Mutating a minibinder against a replication initiation protein

Our starting design is a 63-residue minibinder, two helices joined by a long loop, and it lies across a replication initiation protein from Gammaproteobacteria.

The target sequence: MSELVVFKANELAISRYDLTEHETKLILCCVALLNPTIENPTRKERTVSFTYNQYAQMMNISRENAYGVLAKATRELMTRTVEIRNTLVKGFEIFQWTNYAKFSSEKLELVFSEEILPYLFPVKKIHKI

The starting binder: QLNLTLDSLIDRAEKRVELLEEIISKRSDDDDDEFDPEPGSFLKNLLDAARRLYERELRRRRR

Predicted starting complex, target first:
């Protein structure tokens, strides 16, 4: 009976504390490019790409600075963990926002980790037993 | 090819939250399912941070 209120535990929203402004902006760009209706995204469907010129325009920074800002934000984001804390004896989980980035001559490709997908897509939940 | 602005990115994130909440609210609730990730709540925290950034950027872009 008391377990039904588990979804109201106030400690489920913990990991945003470590994101910088540049990392937050990067994540917004990436999330905006994902198709929100996919229930079971494949690796391709959780991959985003954009050019350095597109990023410069979206962030209103110079084209000259876009690569450096984006590369730094991407490297930093790759070190950030998301911690999902559950106080009901399930412990907590640690995972990354993204787990792969490729910088080519004109664009970035970035892949969201599998573990963050339930927070970004309408993933079908699996009954726990 | 994508011609996105920061305000349009926030709008798309808000629409994503609304869509996710709608999909989840239409799922049949099961008393056996005591613990769920809440994608709307997670994204709302991200959106709060993003809106603070957007308000700063909007002040720089006002005319």

The binder's first helix runs from target Cys29 and Ala32 toward Pro122, and the loop passes over target Pro118 and Tyr119. The second helix sets binder Phe42 among target Val82, Trp97, Ile116 and Tyr119, then continues to salt bridges with target Glu21 and Lys25. Every structure and effect reported here comes from computation, not measurement. We compare each mutant with the best design so far, which we call the reference.

1. We begin with methionine in place of Arg16. This first-helix arginine rests against target Val31 and Pro36 and hydrogen-bonds to the target backbone at Val31, Leu34 and Leu120. The mutant likely binds far more loosely than the reference, and we set it aside. It has no reliable placement on the target. Methionine cannot donate those hydrogen bonds, which may be the trouble.

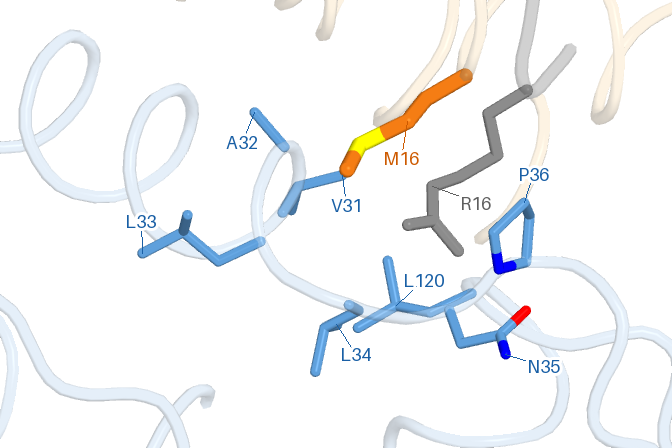
Methionine in place of Arg16, laid onto the earlier pose near target Val31, Leu34, Pro36 and Leu120, with the old side chain gray, the new one orange and the target's residues blue. Only one of the repeated predictions is pictured each time, with dashes for its possible hydrogen bonds; the discussion ignores those that don't recur across predictions.

2. One turn earlier, we put tyrosine in place of Arg12, which leans on target Ala32. Under this mutation, predicted affinity moves downward, so the arginine stays. Again the binding position is uncertain. Perhaps a rigid ring fits less easily here than a flexible chain.

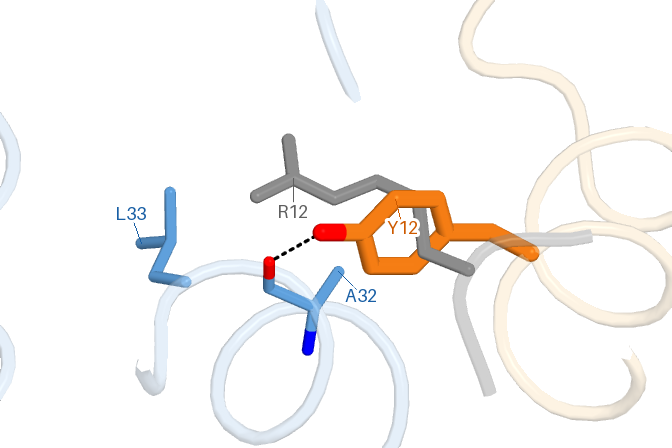
Tyrosine in place of Arg12, beside target Ala32 and Leu33.

3. On the second helix, we try isoleucine in place of Leu53, which touches target Glu21 and Thr24. As a result, the binder gains predicted affinity, and this mutant becomes the reference. Isoleucine keeps both neighbors and adds target Lys25, while binder Phe35 leaves target Leu12. The two side chains are isomers, so branching nearer the backbone probably suits this surface better.

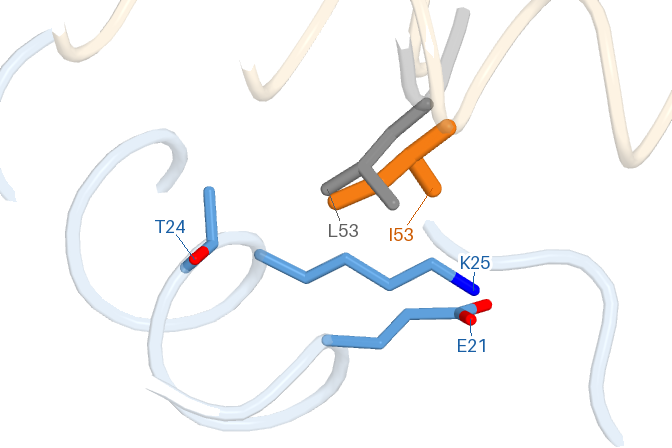
Isoleucine in place of Leu53, with target Glu21, Thr24 and Lys25.

4. In the loop, we take serine in place of Arg27. The arginine hydrogen-bonds to the target backbone at Pro122 and Val123 and lies along target Lys124. Owing to this mutation, the modelled complex weakens, and we keep the arginine. Serine makes no lasting contact, presumably because it is too short. New contacts from binder Phe42 and Asn45 to target Phe7 apparently do not compensate.

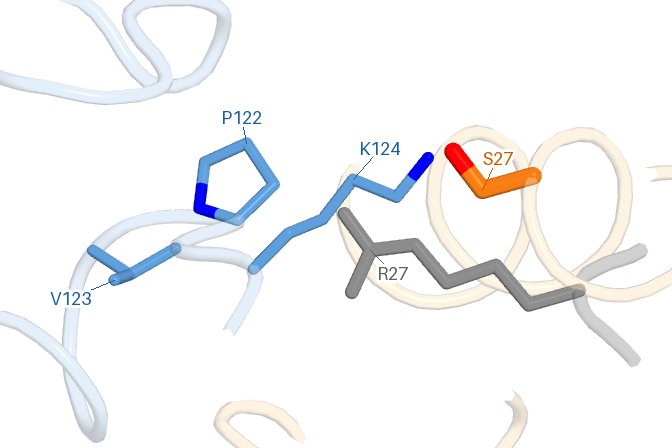
Serine in place of Arg27, near target Pro122, Val123 and Lys124.

5. Near the amino terminus comes histidine in place of Asn3, a residue with no regular partner on the target. The binding prediction is no change, and the reference stands. Histidine only grazes target Gln57, so this position seems to contribute little with either side chain.

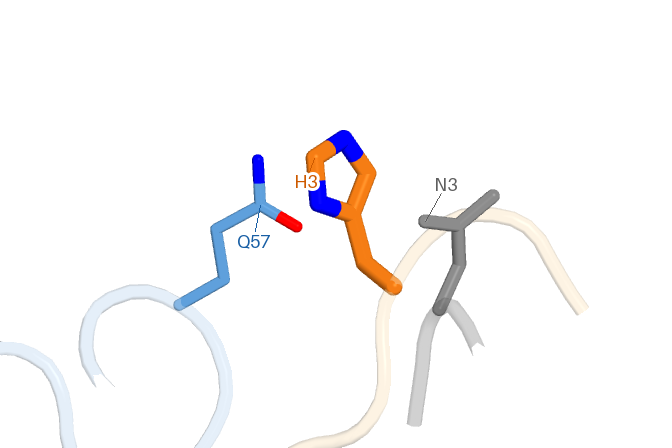
Histidine in place of Asn3, near target Gln57.

6. Next is arginine in place of Leu46, which sits on the second helix against target Ile27 and Leu28. Here, predicted binding gets much worse, and the leucine stays. The mutant finds no dependable pose. The likely reason is that a long, charged side chain is costly to bury against a hydrophobic patch.

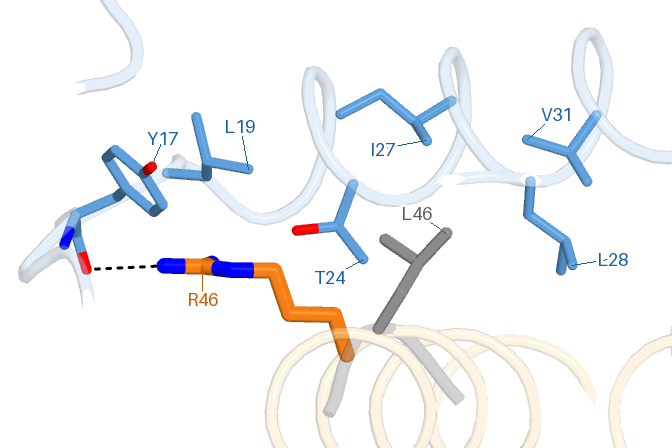
Arginine in place of Leu46, with target Tyr17, Ile27, Leu28 and Val31.

7. Back in the loop, we put glutamate in place of Pro37, whose ring rests on target Pro118 and Tyr119. This binder is likely looser than the reference, so we drop it. Glutamate keeps no consistent hold on the target. Proline probably offers both a compact nonpolar surface and a stiffer loop, and glutamate offers neither.

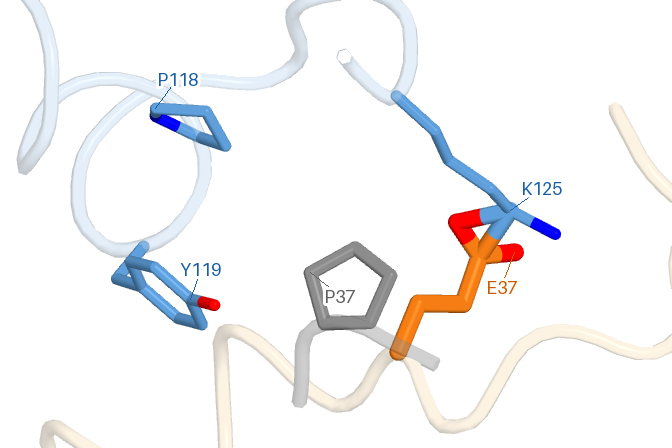
Glutamate in place of Pro37, near target Pro118, Tyr119 and Lys125.

8. Now consider phenylalanine in place of Ile53, which contacts target Glu21, Thr24 and Lys25. With this mutation, computed affinity moves downward, and isoleucine remains. The ring reaches target Glu3 and Thr20 but leaves Lys25. Although the binder gains contacts with target Phe7 and Ala13, its Arg56 and Glu57 lose their salt bridges, and its Leu46 leaves target Ile27. The extra bulk seems to unsettle the helix's fit.

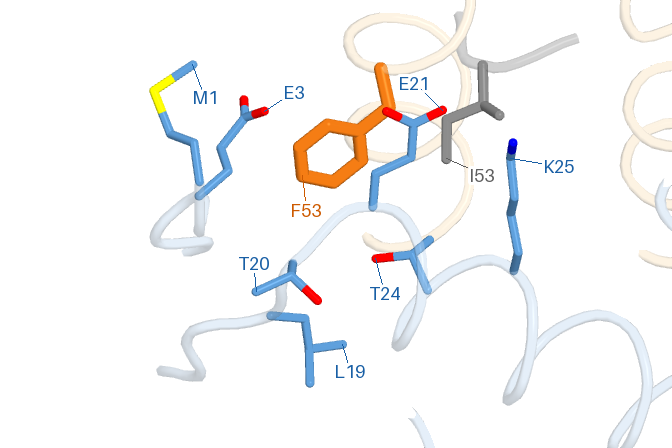
Phenylalanine in place of Ile53, among target Glu3, Thr20, Glu21, Thr24 and Lys25.

9. We return to the first helix with tyrosine in place of Arg16. In the reference, this arginine touches target Val31, Leu34 and Pro36 and hydrogen-bonds to the backbone of Leu34 and Leu120. The result is a gain in predicted affinity, and we have a new reference. Tyrosine keeps those packing partners, adds target Asn35 and retains the bond to Leu120, while binder Leu43 picks up target Val31. Recalling methionine, we can infer that this site favors a large side chain that also donates a hydrogen bond, with no need for a charge.

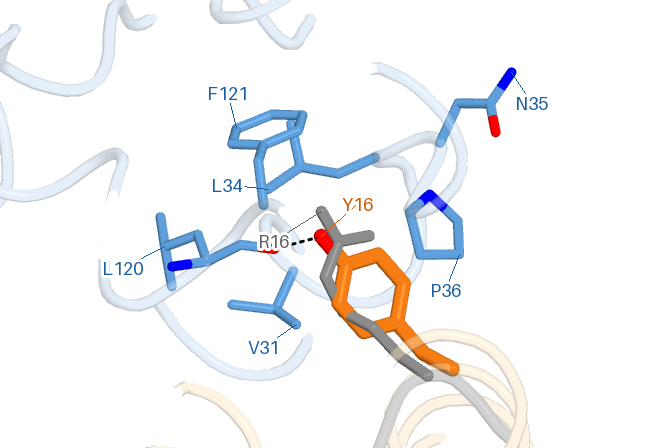
Tyrosine in place of Arg16, with target Val31, Leu34, Asn35, Pro36 and Leu120.

10. Close by, we try valine in place of Ala13, which only brushes target Leu28. Owing to this mutation, the modelled complex strengthens, and we carry valine forward. It packs against target Leu28, Val31 and Ala32, although binder Leu9 loses target Leu28 and Met58. The two added methyl groups plausibly fill a hydrophobic gap that alanine leaves open.

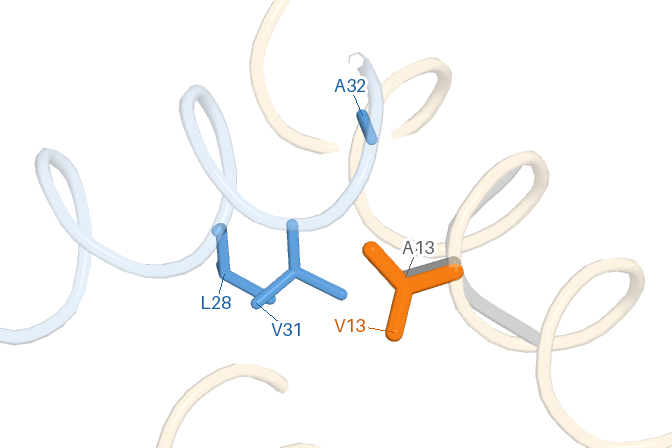
Valine in place of Ala13, with target Leu28, Val31 and Ala32.

11. Early in the second helix comes glutamate in place of Ser41, which skims target Phe7. The computed verdict on binding is no change, so we keep the reference. Glutamate meets that ring just as lightly, suggesting an exposed position. Binder Leu9 regains target Leu28 and Met58, with no evident benefit.

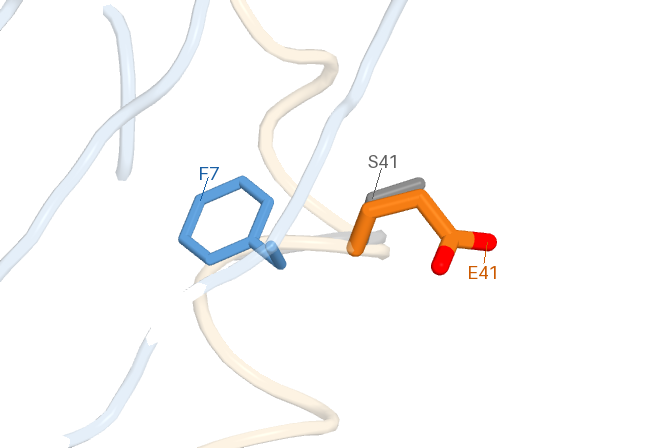
Glutamate in place of Ser41, beside target Phe7.

12. Then we take proline in place of Glu34, a loop residue in faint contact with target Lys125. Predicted binding stays where it was, and so does the reference. Proline meets target Ala9, Asn86 and Val89, with a backbone hydrogen bond to Asn86. Among other shifts, binder Arg27 loses target Lys124 and binder Pro39 loses target Tyr119. The loop may simply be trading one set of contacts for another.

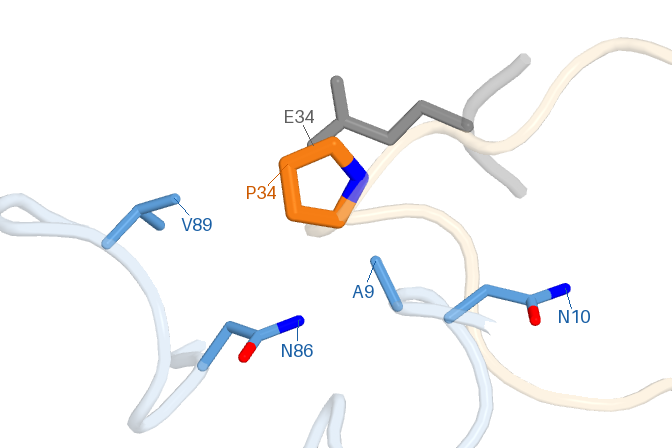
Proline in place of Glu34, with the old binder laid onto the new pose near target Ala9, Asn86 and Val89.

13. This mutant combines leucine in place of Glu34, serine in place of Pro39 and asparagine in place of Leu43. Glu34 hardly reaches target Lys125, whereas on the second helix Pro39 covers target Tyr119 and Leu120, and Leu43 covers target Val31 and Leu120. The binder is likely far looser than the reference, and we discard it. No trustworthy pose emerges. Putting two polar residues against a hydrophobic surface is a plausible cause, but we cannot separate the three mutations.

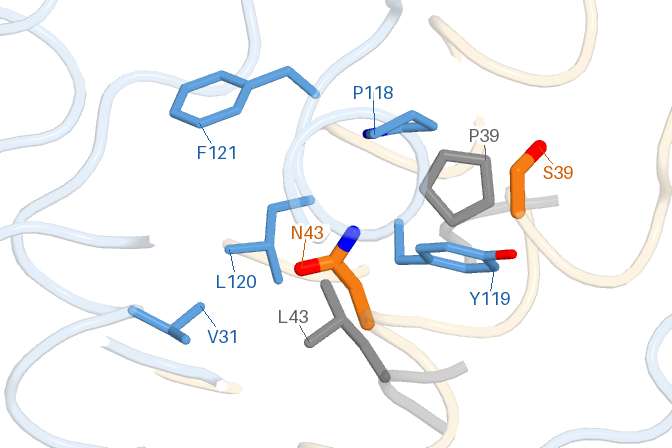
Serine in place of Pro39 and asparagine in place of Leu43, laid onto the earlier pose near target Val31, Tyr119 and Leu120.

14. Now we put glutamate in place of Phe35, a loop residue that just grazes target Asn10 and Val123 in the reference. Under this mutation, expected affinity does not move, and we leave the phenylalanine in. Glutamate finds no stable partner. The ring's partners vary between models, which suggests it is not a firm anchor.

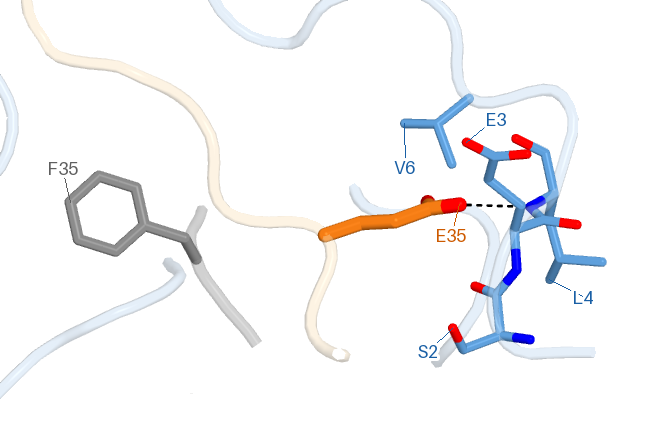
Glutamate in place of Phe35, with the old binder laid onto the new pose, shown with target Ser2, Glu3, Leu4 and Val6.

15. Along the second helix, we combine leucine in place of Ala50, asparagine in place of Glu57 and serine in place of Arg61. Ala50 touches target Leu28, Glu57 pairs with target Lys25 while lying near the like-charged Glu21, and Arg61 brushes target Asn60. Together, these mutations cost predicted affinity, and none is kept. Leu50 spreads over target Thr24, Lys25 and Leu28, Asn57 hydrogen-bonds to target Glu21, and Ser61 has no steady partner. Elsewhere, binder Leu2 and Leu9 gain contacts, but binder Val13 leaves target Val31 and Ala32, and binder Phe42 loses a backbone hydrogen bond with target Tyr17. Either crowding at position 50 or the missing salt bridge could be responsible.

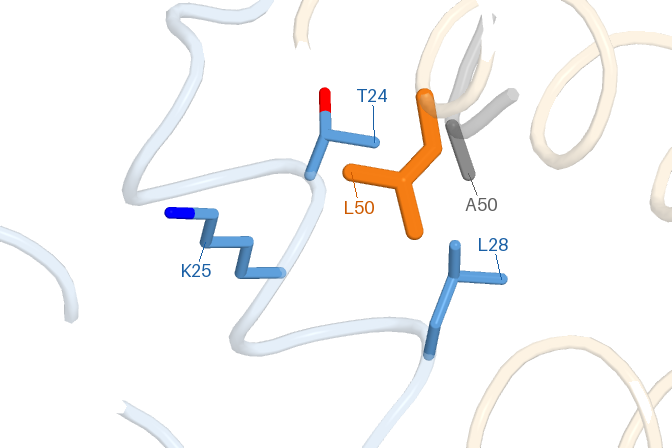
Leucine in place of Ala50, with target Thr24, Lys25 and Leu28.

16. Here we have phenylalanine in place of Leu20, lysine in place of Arg27 and glycine in place of Pro37. Leu20, on the first helix, lies against target Phe121 and Pro122. Arg27 forms a salt bridge with target Glu39, hydrogen-bonds to the backbone of Pro122 and touches Lys124, while Pro37 rests on target Tyr119. With all three, the modelled complex weakens sharply, and the reference holds. The binder shifts position. Phe20 adds target Tyr119 and Leu120, but Lys27 is left with only target Ile126, and Gly37 scarcely reaches target Ala13. Losing the loop's holds would fit the earlier mutants at 27 and 37, though no single mutation can be blamed.

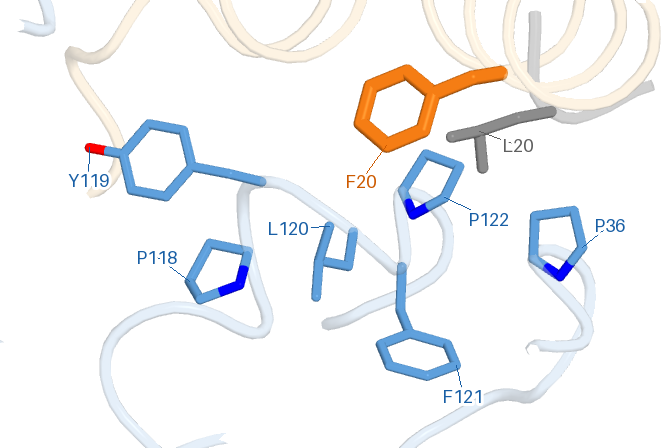
Phenylalanine in place of Leu20, among target Tyr119, Leu120, Phe121 and Pro122.

17. We also combine methionine in place of Leu6, alanine in place of Glu38 and glutamate in place of Ser41. Leu6, on the first helix, touches target Lys25, Glu38 in the loop has no regular partner, and Ser41 skims target Phe7. The binding prediction is a gain, and this mutant becomes the reference. Met6 keeps target Lys25, adds Leu28 and makes a backbone-to-backbone hydrogen bond with target Met58. Ala38 meets target Ala9, and Glu41 settles against target Phe7. Binder Leu9 regains target Leu28 and Met58, and binder Arg27 bonds to the backbone of target Val123. Added packing may explain the gain. Glu41 alone makes no predicted difference, but we cannot divide the credit within this combination.

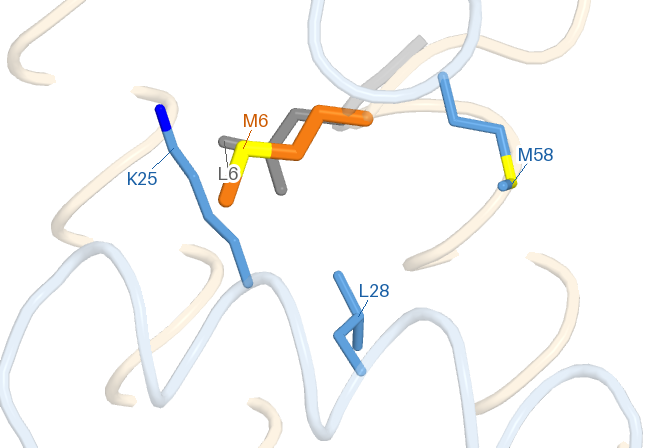
Methionine in place of Leu6, with target Lys25, Leu28 and Met58.

That mutant is our best design overall. It carries Met6, Val13, Tyr16, Ala38, Glu41 and Ile53, has a confidently modelled interface, and is predicted to bind far better than the starting design.

The final binder: QLNLTMDSLIDRVEKYVELLEEIISKRSDDDDDEFDPAPGEFLKNLLDAARRIYERELRRRRR

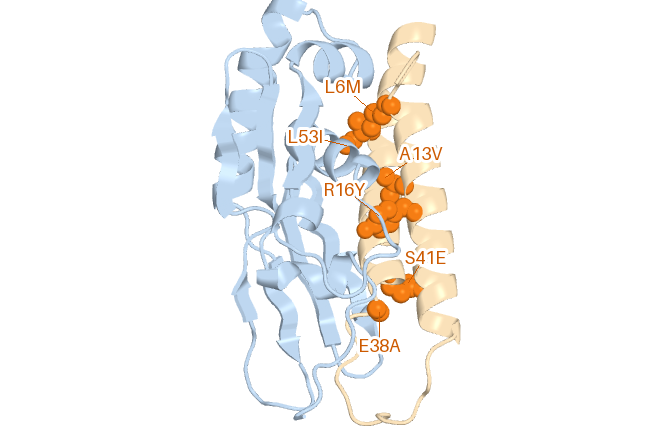
The whole final complex, with the target pale blue, the binder pale orange and the side chains that differ from the start as orange spheres.

So what does this target want? The predictions favor nonpolar cover for its helical patch around Ile27, Leu28, Val31 and Ala32, supplied by valine at binder position 13 and leucine at 46. At binder position 16 they favor tyrosine, which packs broadly and hydrogen-bonds to the backbone of target Leu120. At binder position 53 they prefer isoleucine, flanked in the models by the salt bridges of Arg56 and Glu57. They also favor keeping binder Arg12, Arg27 and Pro37, for their holds on target Ala32, the backbone around Pro122, and Tyr119. Binder Phe42 occupies a hydrophobic pocket, though no mutant tests it, and the evidence for Met6, Ala38, Pro39 and Leu43 comes only from combinations.

The predictions argue against charge at binder position 46, a side chain without a hydrogen-bond donor at 16, an aromatic ring at 12 or 53, a short side chain at 27 and an acid at 37. Binder positions 3, 34, 35 and 41 look tolerant of the single mutations tried, and extra contacts alone do not guarantee better predicted binding.